User: The target is a DUF1311 domain-containing protein from Gammaproteobacteria.

Target sequence: MKKLLGLATLLLSFASHAAFVHPLDFDGSEAQKTEVIDYIKDRVYQDYCDSGLDMCQPTTLRMMEKQNLSAFKALTTAKNRAVLDNVIATYCDSALDMCTYANLDMMYRQNVKASNETLSW

Starting minibinder: SIPAEEKEALVNKNIAKLLTLSKAYYVVEQEIEKGPTDDLLEVRDRTIRKYEKTKADLGAVLAIDVN

Predicted starting complex, target first:
Amino acid sequence: MKKLLGLATLLLSFASHAAFVHPLDFDGSEAQKTEVIDYIKDRVYQDYCDSGLDMCQPTTLRMMEKQNLSAFKALTTAKNRAVLDNVIATYCDSALDMCTYANLDMMYRQNVKASNETLSW
Amino acid sequence: SIPAEEKEALVNKNIAKLLTLSKAYYVVEQEIEKGPTDDLLEVRDRTIRKYEKTKADLGAVLAIDVN
């Protein structure tokens, strides 16, 4: 009985999704590169295949994967961590679940630009 | 009729789909600008069709009565 319970515990594999890697905490290791790529692939598949959109063509997936990786690389050079952390909190903790690097990069750049502007006539 | 919480979740789901399609549309138009291909043009046309369908689905969800 203890052997069977222990064996069942050891045989329990959890399907885990790749974790979000904060771009400014990216260490450049091969392990984190793999985690980033796997996160991107999981999110693109979720958004375009599993969402019910029926946008699961290889051209769509490759295009969006490349855009997200380009966005991640751009975010690793972000200069304003406070703005980036606010963007991540806003879009990764929202009910709409908009936590993709492409979306975060777009919102980061727009919020940095806006933080340097003042409304005028 | 459905509970208010269920209707809100359906609304949010369709809004998220529209935002997802808008991102794909933006990206594919940038790729077409660099060099159109038949595959890119098909992705663009499909994105438009799915966007119109999702707008209709959102309209239908908004018409559902709440308990």

Expert: Every structure and outcome here reflects a computed view of the interface, not a laboratory measurement.

User: The first mutant changes binder leucine 19, which rests on target Met98, to lysine. Does that weaken predicted binding?

Expert: Yes, greatly. The mutant has no reliable modelled pose, probably because a charge suits this nonpolar contact poorly. Leucine stays.

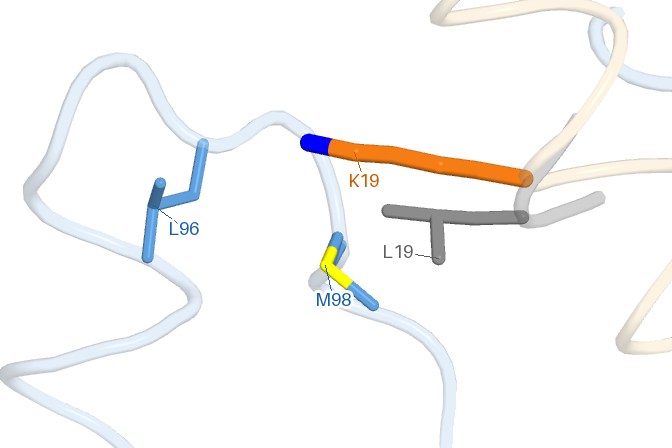
Leucine 19 to lysine, with the old side chain gray, the new one orange, and target Leu96 and Met98 blue. In every panel, a dashed line is a polar contact in that particular model; a bond that most other predictions lack is treated as absent in the text.

User: Binder Glu31 touches target Met63. Would glutamate 31 to tyrosine be preferred over the parent sequence?

Expert: No, neither is predicted to bind better, so glutamate stays. Tyrosine keeps that contact, and binder Tyr26 meets target Met106 without evident benefit.

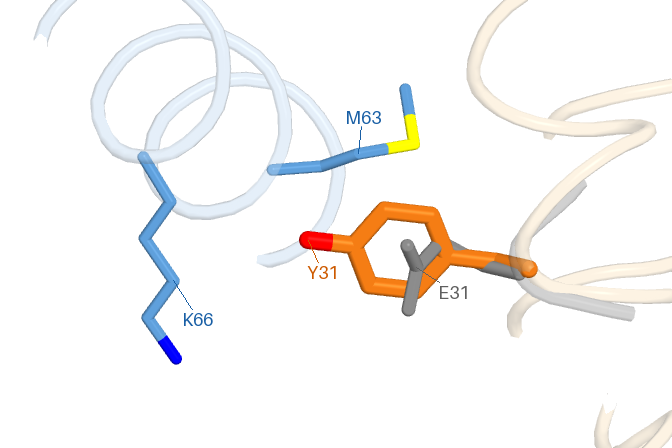
Glutamate 31 to tyrosine, beside target Met63 and Lys66.

User: Binder Thr20 touches target Asp47, Tyr48 and Leu53, with a backbone hydrogen bond to Tyr48. Would threonine 20 to tryptophan give a firmer hold?

Expert: No, the predicted hold is looser. Tryptophan keeps those contacts and adds target Ser51 and Met98, but its bulk may fit awkwardly.

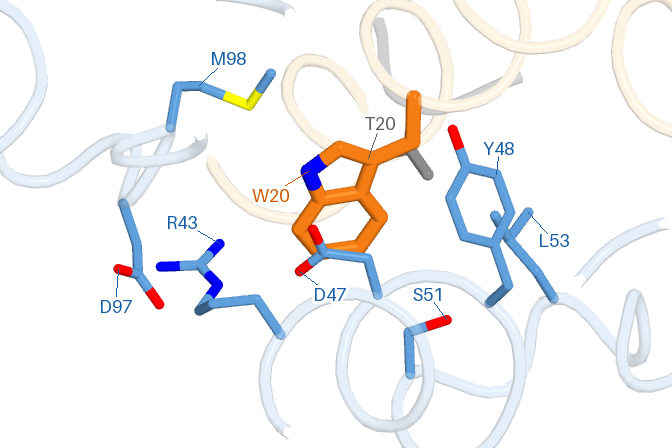
Threonine 20 to tryptophan, among target Asp47, Tyr48, Ser51, Leu53 and Met98.

User: Binder Tyr26 has no consistent target contact. Does tyrosine 26 to leucine make a weaker binder?

Expert: No, predicted binding is about the same. Leucine finds no lasting partner either, which may explain why. The parent sequence stands.

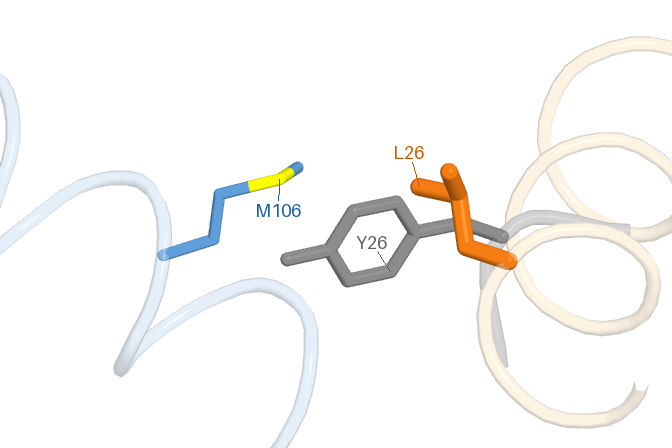
Tyrosine 26 to leucine, with target Met106.

User: Binder Ala16 only grazes target Leu96. Would alanine 16 to lysine be favored over the parent sequence?

Expert: Yes, it is predicted to bind far better and becomes the parent sequence. Lysine lies against target Leu96 and Met98, hydrogen-bonds to the Leu96 and Asp97 backbones, and forms a salt bridge with Asp97. These gains apparently outweigh the like charge of target Arg43 nearby. Binder Lys23 also gains contact with target Asn103.

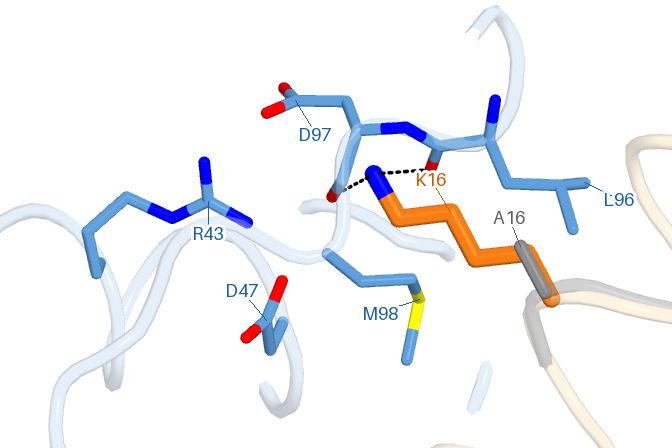
Alanine 16 to lysine, near target Arg43, Leu96, Asp97 and Met98.

User: Binder Val27 sits against target Met63, Met64 and Gln67. Would valine 27 to leucine tighten the grip?

Expert: No, the modelled grip loosens. Leucine keeps target Gln67 but trades Met63 and Met64 for Met106, and binder Thr20 loses its backbone hydrogen bond. The larger side chain may shift the helix.

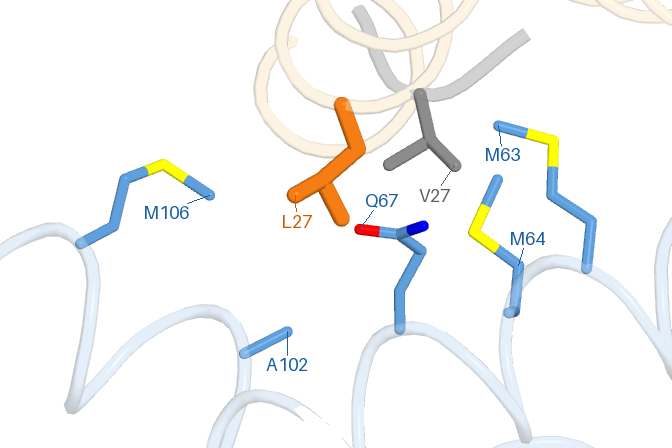
Valine 27 to leucine, among target Met63, Met64, Gln67 and Met106.

User: Does threonine 20 to serine, where the binder meets target Asp47, Tyr48 and Leu53, weaken binding?

Expert: Yes, predicted binding is much weaker. Serine keeps only Tyr48 of the three, and binder Lys16 loses some of its contacts. Threonine's methyl group probably supplies useful packing.

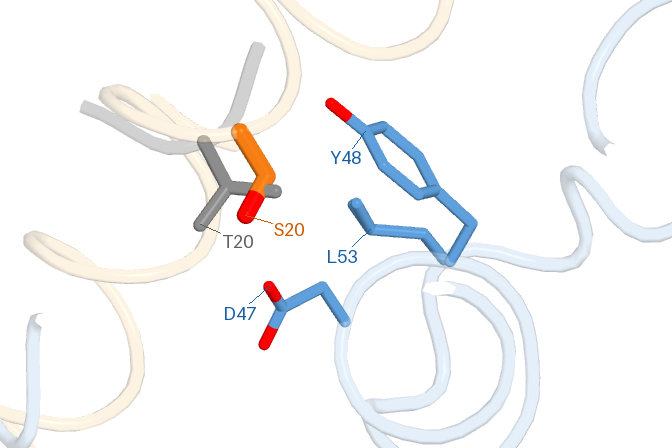
Threonine 20 to serine, beside target Asp47, Tyr48 and Leu53.

User: Would glutamate 31 to aspartate, at the contact with target Met63, beat the parent sequence?

Expert: No, the parent sequence is expected to bind far better. Aspartate seems too short, hardly reaching target Met63, although binder Val43 now touches that residue.

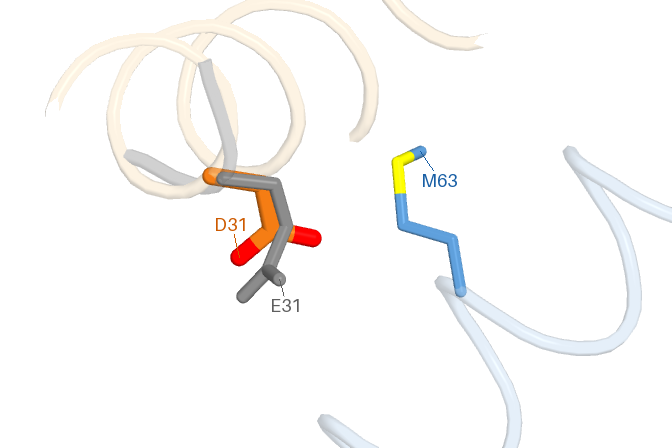
Glutamate 31 to aspartate, with target Met63.

User: Binder Leu19 lies against target Met98. With leucine 19 to isoleucine, would the binder hold on more firmly?

Expert: No, less firmly, by prediction. Isoleucine keeps the contact, but binder Lys23 loses target Ala102. Branching closer to the backbone may alter the fit.

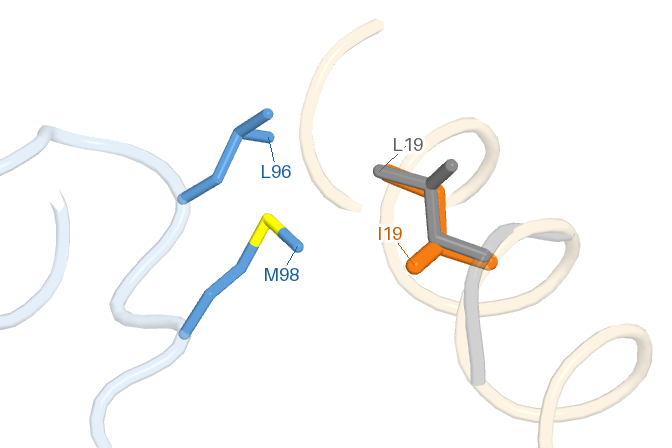
Leucine 19 to isoleucine, near target Leu96 and Met98.

User: Binder Lys13 just brushes target Ser51. Does lysine 13 to tyrosine weaken the binder?

Expert: Yes, it is predicted to be weaker. Tyrosine hydrogen-bonds to the backbone of target Ser51, but binder Lys16 loses its salt bridge to target Asp97, plausibly a poor exchange.

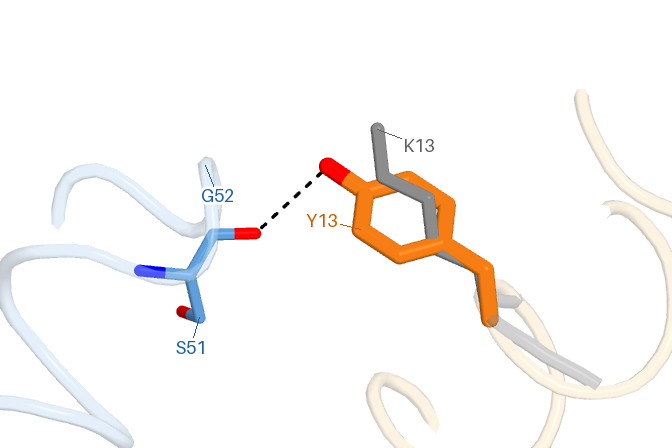
Lysine 13 to tyrosine, beside target Ser51 and Gly52.

User: Would glutamate 31 to leucine, again at target Met63, be preferred over the parent sequence?

Expert: No, the predictions strongly favor the parent sequence. Leucine still touches that methionine, but binder Thr20 loses its backbone hydrogen bond. Since tyrosine is tolerated in the starting sequence and aspartate fares badly in this one, the position may need both reach and a polar tip.

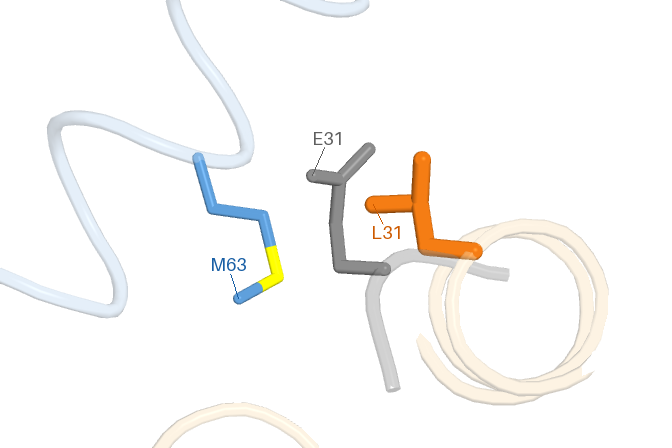
Glutamate 31 to leucine, with target Met63.

User: Binder Leu21 nestles against target Leu53 and Met55. Would leucine 21 to tryptophan strengthen the hold?

Expert: No, the computed hold is far weaker, with no dependable placement on the target. The large ring is probably too much for the space beside this loop.

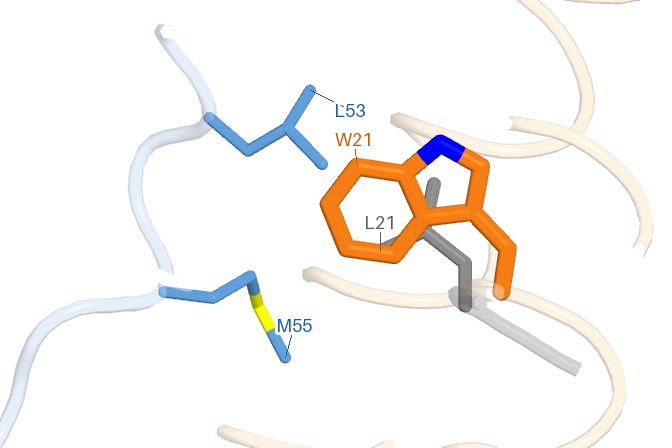
Leucine 21 to tryptophan, near target Leu53 and Met55.

User: Binder Lys16 engages target Leu96, Asp97 and Met98. Does lysine 16 to valine weaken binding?

Expert: Yes, predicted binding falls sharply. Valine touches target Leu96 and Met98 but makes neither the salt bridge nor the hydrogen bonds, suggesting that lysine's charged tip provides much of its benefit.

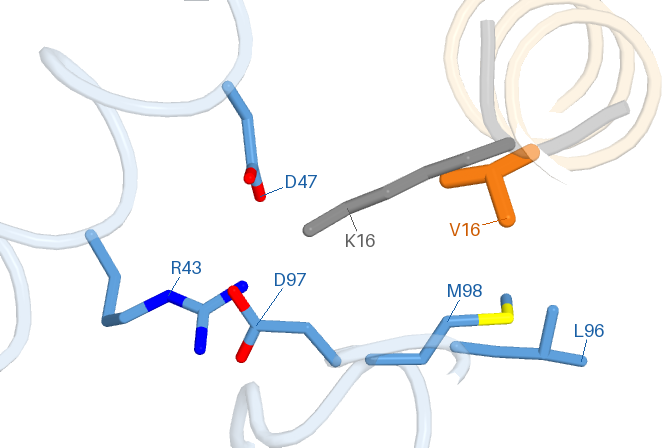
Lysine 16 to valine, among target Leu96, Asp97 and Met98.

User: Would valine 27 to histidine, where the binder contacts target Met63, Met64 and Gln67, outdo the parent sequence?

Expert: No, the parent sequence is predicted to bind far better. The mutant's pose is uncertain; as with leucine, a larger side chain may crowd the site.

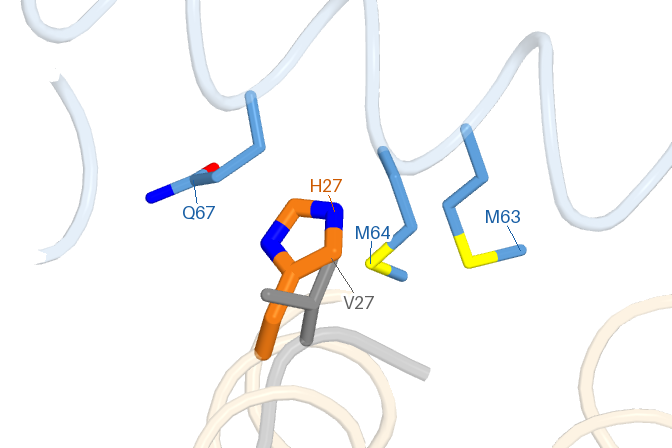
Valine 27 to histidine, beside target Met63, Met64 and Gln67.

User: Binder Lys23 touches target Met64, Ala102, Asn103 and Met106, hydrogen-bonding to Asn103 and the Ala102 backbone. Would lysine 23 to leucine hold the target more firmly?

Expert: Yes, the predicted hold is firmer, and this mutant becomes the parent sequence. Leucine keeps the same neighbors without the hydrogen bonds, so this methionine-lined patch likely prefers a nonpolar side chain to a charge. Binder Glu31 also gains a salt bridge to target Lys66, and binder Arg46 a hydrogen bond to target Gln57.

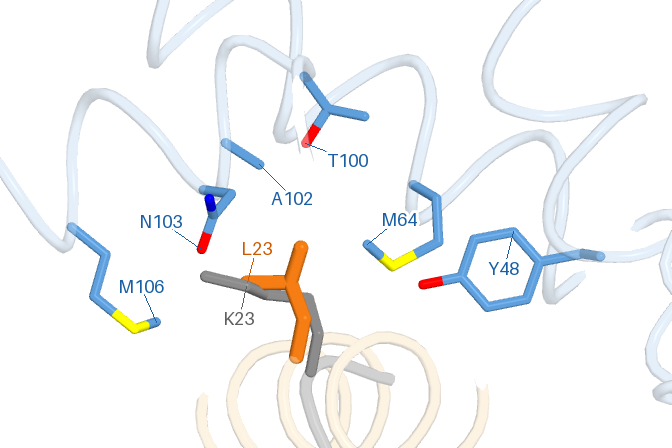
Lysine 23 to leucine, among target Met64, Ala102, Asn103 and Met106.

User: Binder Thr20 still meets target Asp47, Tyr48 and Leu53. Does threonine 20 to tryptophan weaken this parent sequence?

Expert: Yes, modelled binding is weaker. Tryptophan leaves target Leu53 for Met98 and Thr100. Binder Asn12 and Ile15 lose target Leu96, and binder Lys16 loses its salt bridge, so the ring may push that loop away.

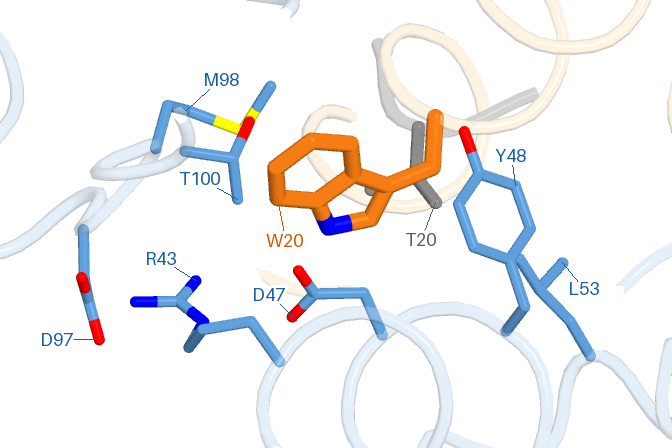
Threonine 20 to tryptophan, near target Asp47, Tyr48, Met98 and Thr100.

User: Would valine 27 to threonine, against target Met63, Met64 and Gln67, be preferred over the parent sequence?

Expert: No, they are predicted to bind about equally, so valine stays. Threonine keeps the same partners, suggesting that a small, branched shape matters more here than being strictly nonpolar.

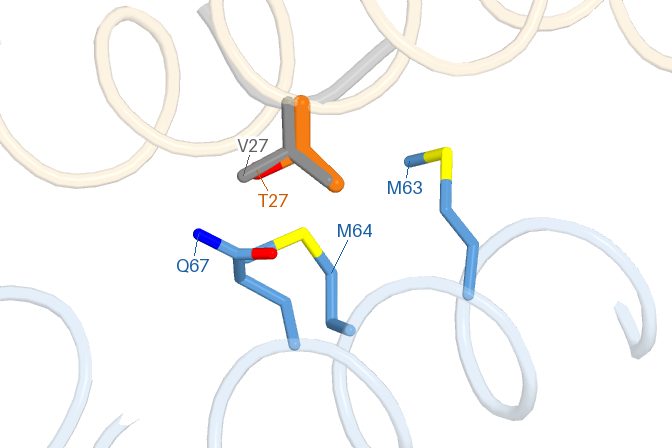
Valine 27 to threonine, with target Met63, Met64 and Gln67.

User: Which sequence ranks best overall?

Expert: The one carrying alanine 16 to lysine and lysine 23 to leucine. It has a confidently modelled interface and is predicted to bind far better than the start.

Final sequence: SIPAEEKEALVNKNIKKLLTLSLAYYVVEQEIEKGPTDDLLEVRDRTIRKYEKTKADLGAVLAIDVN

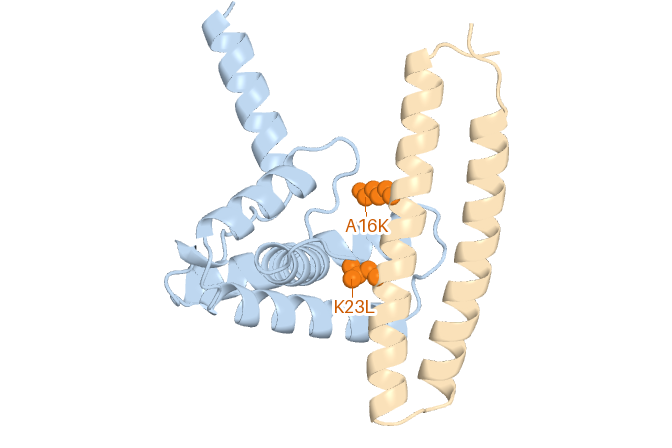
The whole final complex, with the target pale blue, the binder pale orange and the side chains that differ from the start as orange spheres.

User: What does this target want from a binder?

Expert: The predictions favor a first helix with closely fitted side chains and a well-placed charge. Binder Lys16 pairs with target Asp97, while leucines at binder positions 19, 21 and 23 cover target Met98, the Leu53 and Met55 loop, and the Met64 and Met106 patch, respectively. Small, branched residues suit binder positions 20 (threonine) and 27 (valine or threonine), and position 31 seems to want a long side chain with a polar end. On the binder's second helix, Arg46 and Lys50 form salt bridges with target Asp54, though no mutant tests them.

The predictions disfavor extra bulk at binder positions 20, 21 and 27, serine at 20, lysine or isoleucine at 19, aspartate or leucine at 31, tyrosine at 13, and small nonpolar residues at 16. Extra contacts alone do not ensure better predicted binding, especially when existing ones are disturbed.